# Mutating an antibody interface against a PIN domain-containing protein

The target was a PIN domain-containing protein from unclassified Gammaproteobacteria.

Target sequence (residues cited without a prefix): MVVLDTISLLLLDSGSKLLGLKARQLIKRAYQRDELSVSAASFLQVSLWEKEERIRYAGDLKQWRLEMLGAGILEHPADGTIFMNSLRSGPISEKLFKDIILATAMKVGATLVTVDDFVLRRKKIKSVNAKT

Starting antibody Fv (heavy chain H:, light chain L:, each numbered sequentially): VH: QVQLRESGPGLVKPSQTLSLTCTVSGDSDVEFPSYWNWIRQRPGRGLEWIGYIFLGRFKNYNPSLRSRIAISLETAKNQLSLRLSSVSAADTAIYYCARETRDLDDDILVRRRVFWGQGTLVTVSS VL: DIQMTQSPSSLSASVGDRVTITCRASHNIKNGLNWYQQKPGKAPKLLIYAASNLASGVPSRFSGSGSRTDFTLTISSLQPEDFAAYYCQQGYSTPYTFGQGTRLEIK

Predicted complex (target, then binder):
């Protein structure tokens, strides 16, 4: 099972060369095995970024979510356990979405694909750098 | 550089199935997520989106054509395919394939890149 | 389906002229509007995406503006290579739809 964080999901959707070779191979293998997934919080995060005009997504985000799920990408719901586990550190801000996504990956026992250096340095977390 | 080339029969009889392929060449990974589109341009009617395949699995078709279309992607051959059944003279058009990607620039801005094939004329005639 | 209406359908202009082409959507498409250029015998080429963003390799004399339902393509100073057909296209919601086109001809 592989969970993409929000940036990694956008890198995948865009076909960006910033998505590194190691991450591509991991994602491709997970996709072939129907083990590629995201947290529902990622769709909230992208929607917030559009509302805040931090991104200009030229399309219907609700339709985009349905396309990602229809392609066989699994969506993990966020529940009360995930919310409570996500509040262990730091001020509540945009970090909250990162913490919810991390808590999702840990709950389902997945490898997290991320660009977040703090997460990548944590030995307790199975993670892969989206850029390598 | 990515290059797309459509190929097909050129002439198809009414009621038959039109089959087109789009061969992808250059530095492209057809297995990586992209929107692989078919578009046609009928005489005097402009451009019409036929449908796309996303991630090699999710297919979205123009409702006006949905009952007659099949789009598929064969990754081993770098080939996108279109089948259009029960054709008539109204299906005479130039058919294009197009690969759509959205680039994430230095920040979380999303750029759009579209690569079109050269087009192939299909004539439906007795 | 979201209908796209372009205006004008044809336009004559001289090199150096400033040209505007408008496109109206039947529904709110936010910024989900693209502009394409098509020369005879060629495939369409993306000029503008997300209403106002210049595609890679497109000259800065091209610009786009508008949101929701009303959009404009502007060419600030026509060059000889700009005489072509122009199409708007909504990529907001499937089925994707195109305007009927604007033919820009040399005067």
């Amino acid at each position: 099972m592989v969970v993409l964080d929000t940036i990694s999901l956008l890198l995948l959707d865009s076909g960006s060369k910033l998505l590194g070779l190691k991450a591509r191979q991991l994602i491709k293998r997970a996709y072939q095995r129907d083990e590629l997934s995201v947290s529902a919080a990622s769709f909230l995060q992208v929607s917030l970024w559009e509302k805040e005009e931090r991104i200009r997504y030229a399309g219907d985000l609700k339709q985009w979510r349905l396309e990602m799920l229809g392609a066989g990408i699994l969506e993990h719901p966020a529940d009360g356990t995930i919310f409570m586990n996500s509040l262990r550190s730091g001020p509540i801000s945009e970090k909250l979405f990162k913490d919810i996504i991390l808590a999702t990956a840990m709950k389902v026992g997945a490898t997290l694909v991320t660009v977040d250096d703090f997460v990548l340095r944590r030995k307790k977390i199975k993670s892969v750098n989206a850029k390598t | 550089q990515v290059q797309l080339r459509e190929s097909g029969p050129g002439l198809v009889k009414p009621s038959q199935t039109l089959s087109l392929t789009c061969t992808v060449s250059g530095d492209s990974d057809v297995e990586f997520p992209s929107y692989w589109n078919w578009i046609r341009q009928r005489p005097g009617r402009g451009l019409e989106w036929i449908g796309y395949i996303f991630l090699g699995r999710f297919k979205n078709y123009n409702p006006s054509l949905r009952s007659r279309i099949a789009i598929s992607l064969e990754t081993a051959k770098n080939q996108l395919s279109l089948r259009l059944s029960s054709v008539s003279a109204a299906d005479t058009a130039i058919y294009y394939c197009a690969r759509e990607t959205r680039d994430l620039d230095d920040d979380i801005l999303v750029r759009r890149r579209v690569f079109w094939g050269q087009g192939t004329l299909v004539t439906v005639s007795s | 389906d979201i209908q796209m209406t372009q205006s004008p359908s044809s336009l004559s202009a001289s090199v150096g002229d400033r040209v505007t082409i408008t496109c109206r959507a039947s529904h709110n498409i936010k910024n989900g509007l693209n502009w394409y250029q098509q020369k005879p015998g060629k495939a369409p080429k993306l000029l503008i995406y997300a209403a106002s963003n210049l595609a890679s390799g497109v000259p800065s004399r091209f610009s786009g503006s508008g949101s929701r339902t009303d959009f404009t393509l502007t060419i600030s100073s026509l060059q000889p290579e700009d005489f072509a057909a122009y199409y708007c296209q909504q990529g907001y919601s499937t089925p994707y739809t195109f305007g009927q086109g604007t033919r820009l001809e040399i005067k």

All structures and outcomes described here were predicted by computation, and none was measured in an experiment.

## The heavy-chain H2 loop and the light-chain contacts

Design 1 introduced H:L55S and was predicted to strengthen binding. In CDR-H2, H:L55 had rested against Y31 and A71 and hydrogen-bonded to Y31 through its backbone, whereas serine only grazed them. Nearby, H:R57 gained hydrogen bonds to the Y31 side chain and the A71 backbone. H:P33 reached D13, while H:F32 lost L19 and R24, and H:F58 lost A71. The smaller side chain may have let the loop settle so that its arginine engaged more fully. This design became the running best.

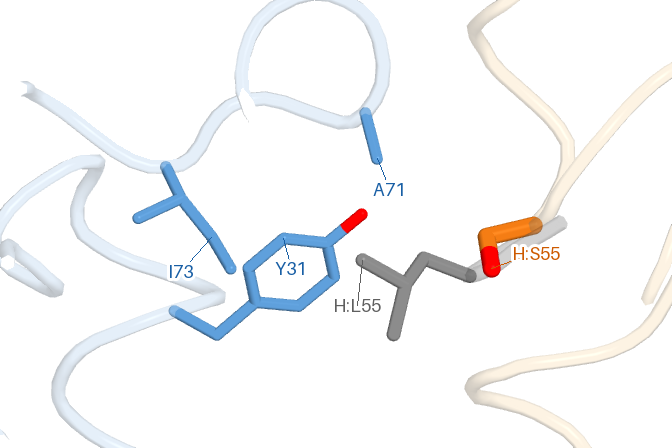
H:L55S beside target Y31, A71 and I73, with the old side chain in gray, the new one in orange and target residues in blue. Dashes in these pictures mark polar contacts in a single prediction; the text counts only contacts that most of the models share.

Design 2 combined H:F54N with L:Y92L, and predicted binding was much weaker. H:F54 had covered E67, M68 and A71 on a target helix. L:Y92, in CDR-L3, had lain against G59 and D60, sharing a backbone hydrogen bond with D60. The variant could not be placed reliably on the target. Losing a broad aromatic surface at each site was a plausible cause, though the two effects could not be separated.

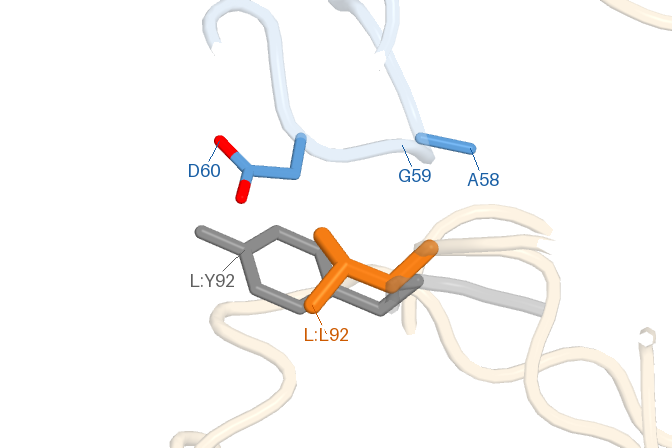
L:Y92L with target A58, G59 and D60.

Design 3 carried L:G32W, which lowered predicted affinity sharply. This CDR-L1 glycine had only brushed A58, while tryptophan spread across R56, Y57, A58 and G59, and H:V110 also met R56. However, the backbone hydrogen bond between H:I108 and R56 disappeared, as did the contacts of L:N31 with A58 and H:F58 with L66. The large ring probably disturbed the fit of this target loop, costing more than its own packing supplied.

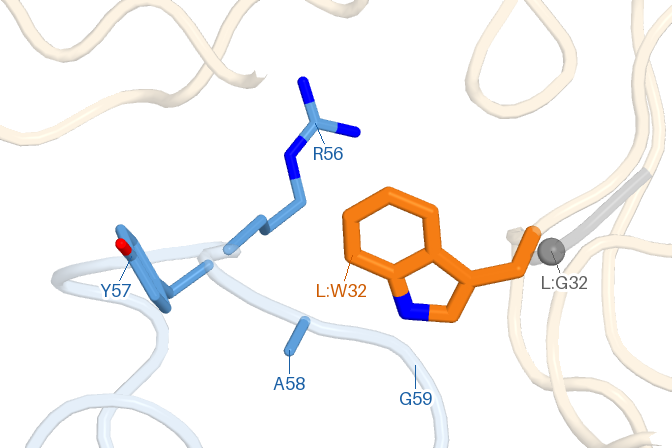
L:G32W with the target segment from R56 to G59.

Design 4 paired H:Y52H with H:F58Y and was predicted to be neutral. H:Y52 had both touched and hydrogen-bonded to E67, but the shorter histidine made no lasting contact. Tyrosine at H:58 kept the phenylalanine's contacts with L66, E67 and G70, as suited a nearly identical ring. The bond from H:Y52 therefore seemed dispensable, unless the second mutation offset its loss. Neither was carried forward.

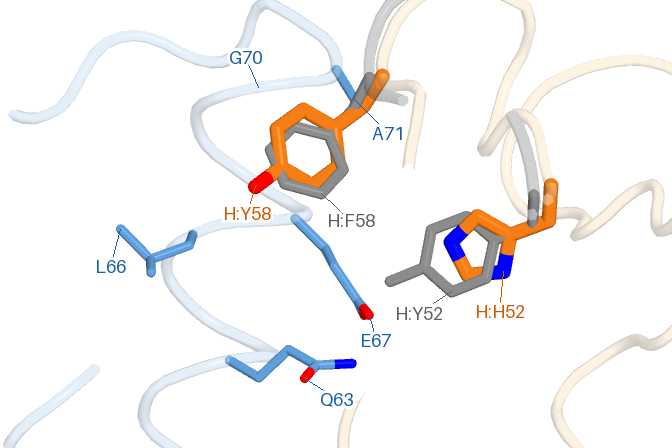
H:Y52H and H:F58Y near target Q63, L66, E67, G70 and A71.

## The H1 and H3 loops and their neighbors

Design 5, with H:I108T and L:G32D, was predicted to be strongly deleterious. In CDR-H3, H:I108 had made a hydrophobic contact with I55 alongside its backbone bond to R56, and L:G32 had sat at the edge of A58. No dependable bound arrangement emerged for the variant. Threonine offered less nonpolar surface, and aspartate added charge and bulk where there had been no side chain, so either could have been responsible.

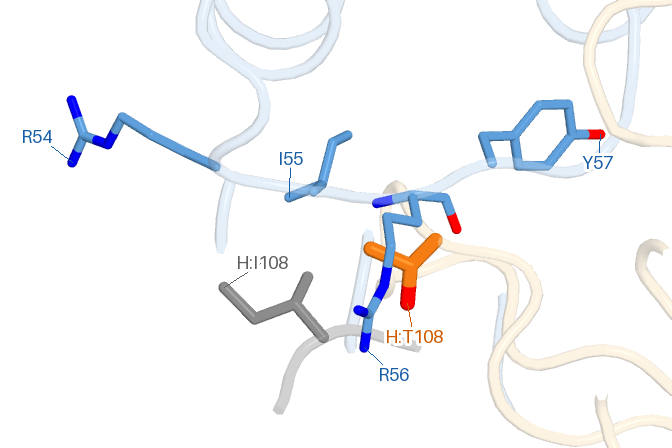
H:I108T, laid onto the earlier design's pose, with target R54, I55, R56 and Y57.

Design 6 made the mutations H:F32L and L:Y92E, and predicted affinity was far lower. H:F32, in CDR-H1, had occupied a largely hydrophobic patch formed by L12, Y31, A71 and I73, while L:Y92 had covered G59 and D60. The new contacts were too uncertain to read. Glutamate may have been repelled by D60, and leucine may have filled the patch less well, but this pair alone could not distinguish those explanations.

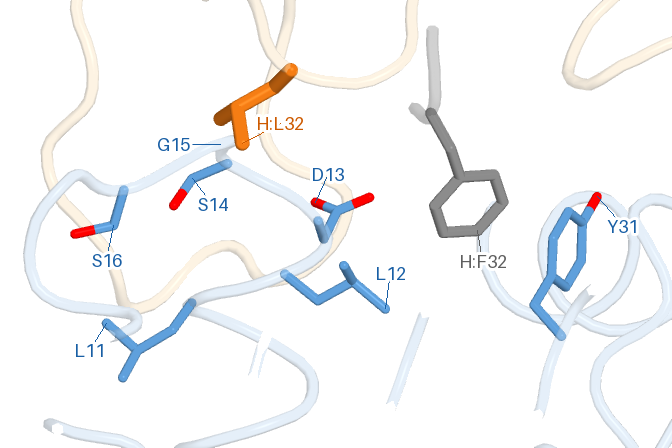
H:F32L, superimposed on the earlier design's pose, with target residues L11 to S16 and Y31.

Design 7 joined H:F54Y to H:L109A and was predicted to weaken binding. Tyrosine preserved the packing on E67, M68 and A71 and added a hydrogen bond to D13, while the H:S55 backbone gained one to Y31. Alanine gave up the contact that H:L109 had made with R56. Also lost were the H:I108 backbone bond to R56 and the contacts of L:N31 with A58 and H:F58 with L66. The new hydrogen bonds apparently did not repay these losses.

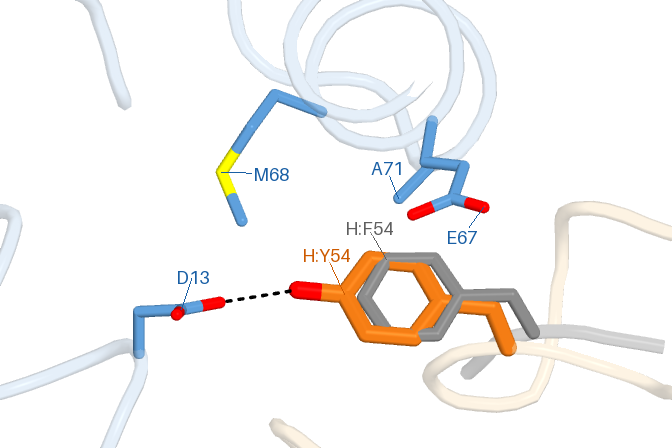
H:F54Y among target D13, E67, M68 and A71.

In design 8, H:R102T alone made predicted binding much weaker. The CDR-H3 arginine had formed a salt bridge with D13, whereas threonine scarcely reached D13 or S14. The antibody also shifted on the target, with H:F58 leaving L66 and L:N31 leaving A58. As a single mutation, this suggested that a long, positively charged side chain at H:102 helped to anchor the complex.

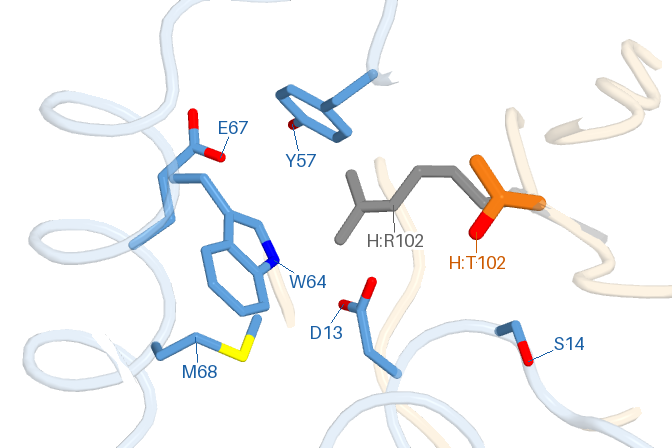
H:R102T with target D13, S14, Y57, W64, E67 and M68.

Design 9 brought together H:Y52S and L:G32F, and predicted affinity fell steeply. Serine removed the ring and the reach with which H:Y52 had engaged E67, and phenylalanine added bulk beside A58. The modelled complex was unreliable. Because one replacement of H:Y52 had been tolerated, and tryptophan at L:32 had not, crowding at L:32 was the likelier explanation.

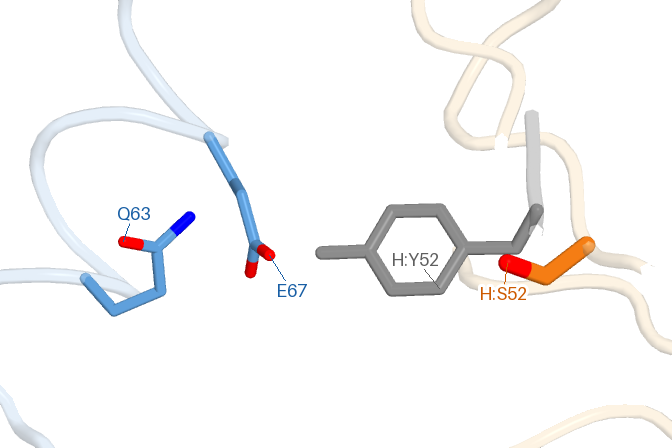
H:Y52S with target Q63 and E67.

Design 10 contained H:Y35N and H:R57A and was predicted to weaken binding greatly. H:Y35, in CDR-H1, had lain against E67 and hydrogen-bonded to it. H:R57 had combined a salt bridge to D34 with packing and hydrogen bonds at Y31 and A71. No clear binding mode was found for the variant. Alanine could supply neither the charge nor the reach of arginine, although the loss of the H:Y35 ring may also have mattered.

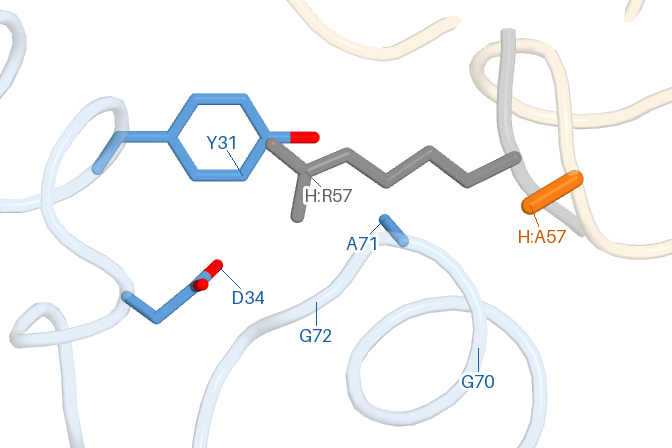
H:R57A with target Y31, D34, G70, A71 and G72.

## The L1 loop opposite E50 and A58

With L:N31P and L:G32Y, design 11 had much lower predicted affinity. L:N31 had contacted A58, but proline only skimmed R56. Tyrosine, unlike glycine, hydrogen-bonded to E50 and the Y57 backbone and covered Y57, A58 and G59. Elsewhere, H:L104 gained L11 and L:A50 gained R56, but L:Y92 lost G59, H:F58 lost L66, and the H:I108 backbone bond to R56 broke. As in design 3, a ring at L:32 seemed to make contacts at its neighbors' expense, though proline may also have constrained the loop.

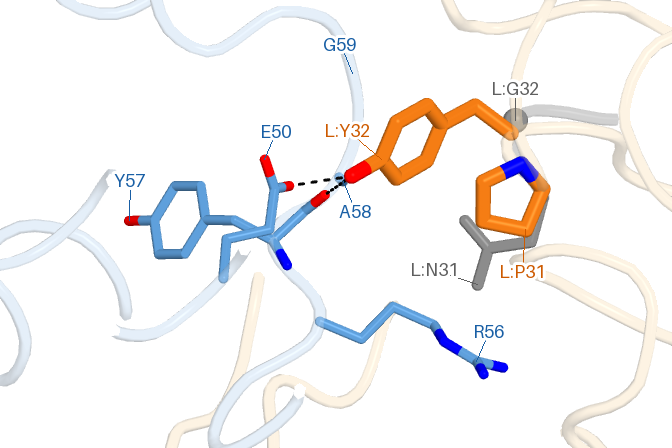
L:N31P and L:G32Y with target E50 and residues R56 to G59.

Design 12 introduced L:K30R, and predicted binding was essentially unchanged. Arginine formed a salt bridge with E50 just as lysine had, so either positive side chain appeared to serve. H:F58 lost its contact with L66 here too, which argued against that loss being the main cause of the earlier declines. Design 1 remained the running best.

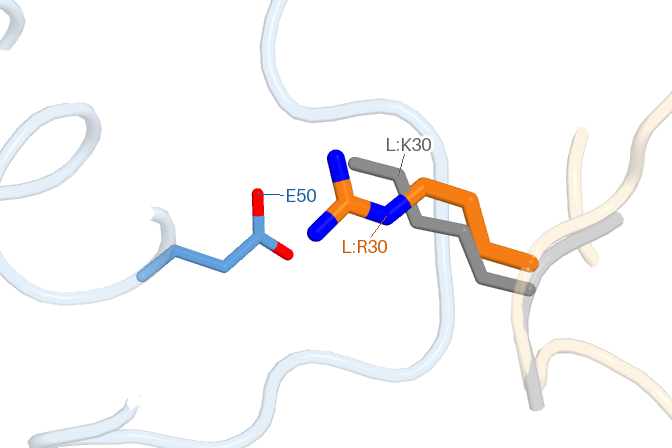
L:K30R with target E50.

## The heavy-chain loops around D13, Y31 and E67

Design 13 combined H:R102E with H:I108V and was predicted to be highly deleterious. The first mutation reversed the charge that had paired with D13, and the second trimmed the side chain that had touched I55. The antibody's position on the target became uncertain. Repulsion between glutamate and D13 would have agreed with design 8, although a contribution from valine could not be excluded.

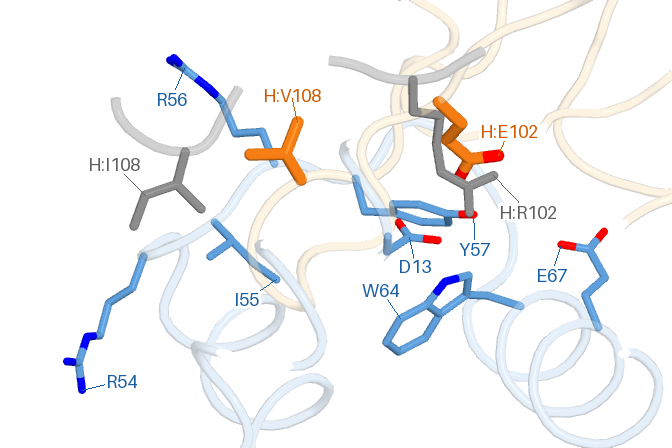
H:R102E and H:I108V, laid onto the earlier design's pose, with target residues including D13, I55, R56 and E67.

Design 14 paired H:Y35F with H:L104W, and predicted binding was stronger. Phenylalanine kept the packing against E67 but gave up tyrosine's hydrogen bond. In CDR-H3, H:L104 had touched S14, whereas tryptophan reached the hydrophobic L10 and I55. H:R102 gained a salt bridge to E67 and contact with W64, and L:K30 bonded to the G59 backbone, while H:R57 lost its bond to the A71 backbone. The indole may have buried more nonpolar surface, and removing the hydroxyl may have freed E67 for the arginine, but neither mutation was tested alone. Both joined H:L55S in the new running best.

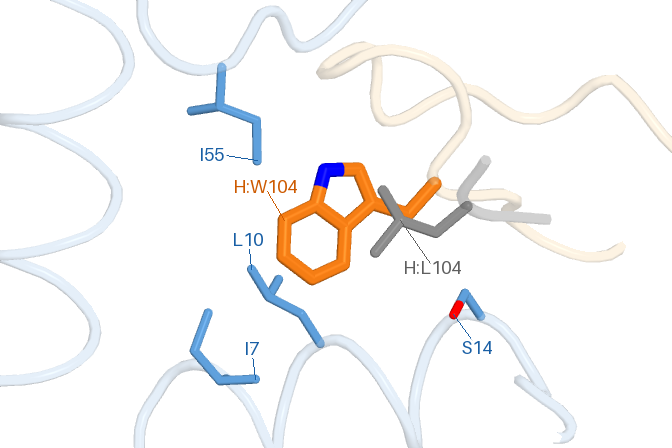
H:L104W with target I7, L10, S14 and I55.

Design 15 added H:R57F, which was predicted to weaken binding severely. Arginine had hydrogen-bonded to both the backbone and side chain of Y31, leaned on Y31 and A71, and paired with D34. With phenylalanine, no trustworthy complex was obtained. A ring could offer packing but no salt bridge or comparable hydrogen bonds, so this position probably depended on arginine's polar end.

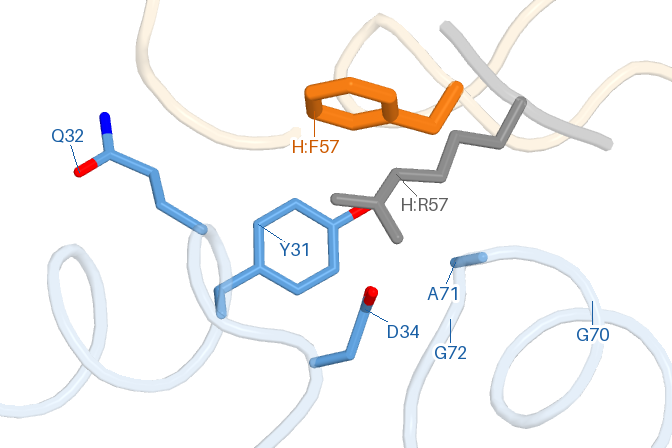
H:R57F with target Y31, Q32, D34 and residues G70 to G72.

Design 16, carrying H:F58H and H:D105V, left predicted affinity about the same. Histidine lay against E67 and G70 as phenylalanine had. H:D105 had lacked a stable contact, while valine touched R56 and shared a backbone hydrogen bond with it. H:D103 also engaged A58, and H:L109 met S14. The contacts did not explain why these additions brought no gain, and neither mutation was kept.

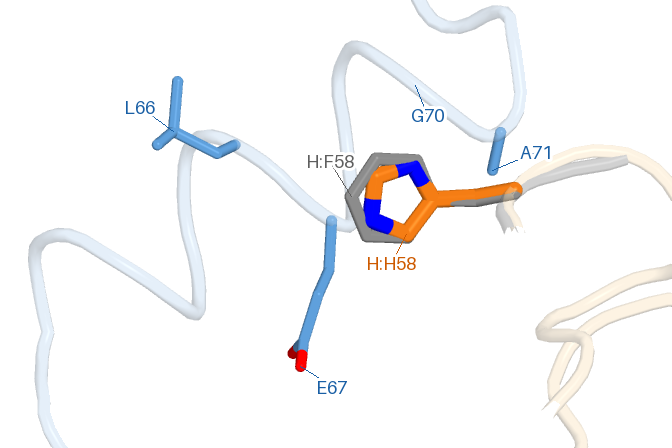
H:F58H with target L66, E67, G70 and A71.

Design 17 made the mutations H:F32L and L:N31Y and was predicted to be neutral. Leucine lost the contacts of H:F32 with L12, Y31 and A71, and tyrosine at L:31 touched R56 instead of A58. New hydrogen bonds linked the backbones of H:W104, H:V110 and L:G32 to S14, R56 and A58, respectively, while L:K30 lost its bond to G59. Tolerance of H:F32L here cast suspicion on L:Y92E in design 6, although the backgrounds differed and compensation was possible. The running best was unchanged.

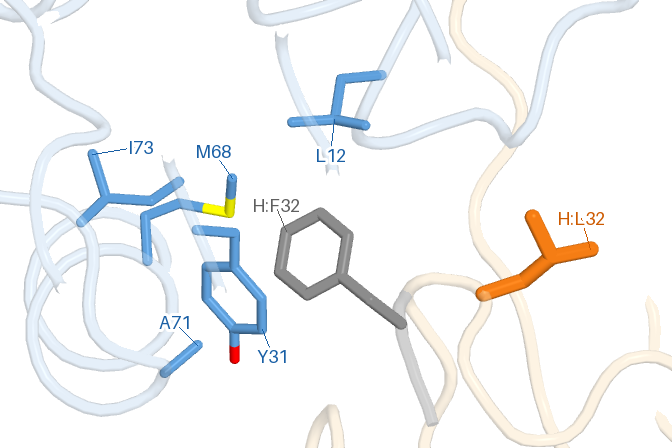
H:F32L with target L12, Y31, M68, A71 and I73.

## The interface as a whole

The best design overall was design 14, which carried H:Y35F, H:L55S and H:L104W. Its predicted binding was much stronger than that of the starting antibody, and its interface was modelled with moderate confidence.

Final sequence: VH: QVQLRESGPGLVKPSQTLSLTCTVSGDSDVEFPSFWNWIRQRPGRGLEWIGYIFSGRFKNYNPSLRSRIAISLETAKNQLSLRLSSVSAADTAIYYCARETRDWDDDILVRRRVFWGQGTLVTVSS VL: DIQMTQSPSSLSASVGDRVTITCRASHNIKNGLNWYQQKPGKAPKLLIYAASNLASGVPSRFSGSGSRTDFTLTISSLQPEDFAAYYCQQGYSTPYTFGQGTRLEIK

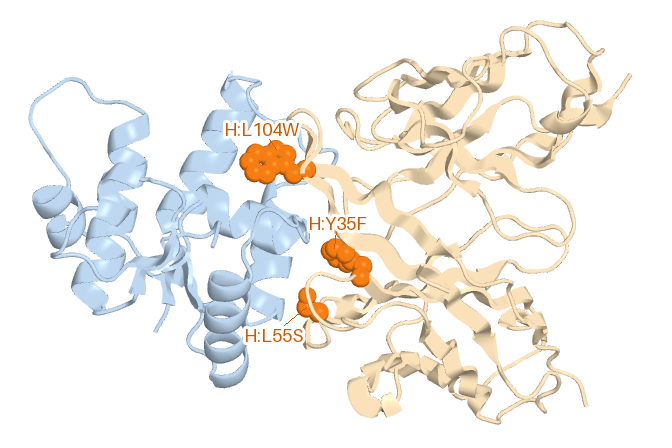
The whole final complex, with the target in pale blue, the binder in pale orange and the side chains that differ from the start as orange spheres.

Above all, the predictions favored positive side chains opposite the target's acidic residues: arginine at H:57 for D34 and neighboring Y31, and arginine at H:102 for D13 and E67. Lysine or arginine at L:30 suited E50. Around these salt bridges they favored aromatic packing, with H:F35 on E67, H:F54 on M68 and A71, H:W104 on L10 and I55, and L:Y92 on G59 and D60, though this evidence came from paired mutations. Small residues were preferred at H:55 (serine) and L:32 (glycine). Positions H:52 and H:58 appeared to accept other rings.

The predictions argued against removing either heavy-chain arginine, placing acidic side chains near D13 or D60, and adding bulk at L:32. Extra contacts alone did not ensure higher predicted affinity, particularly when they displaced existing ones along the target loop from R56 to G59.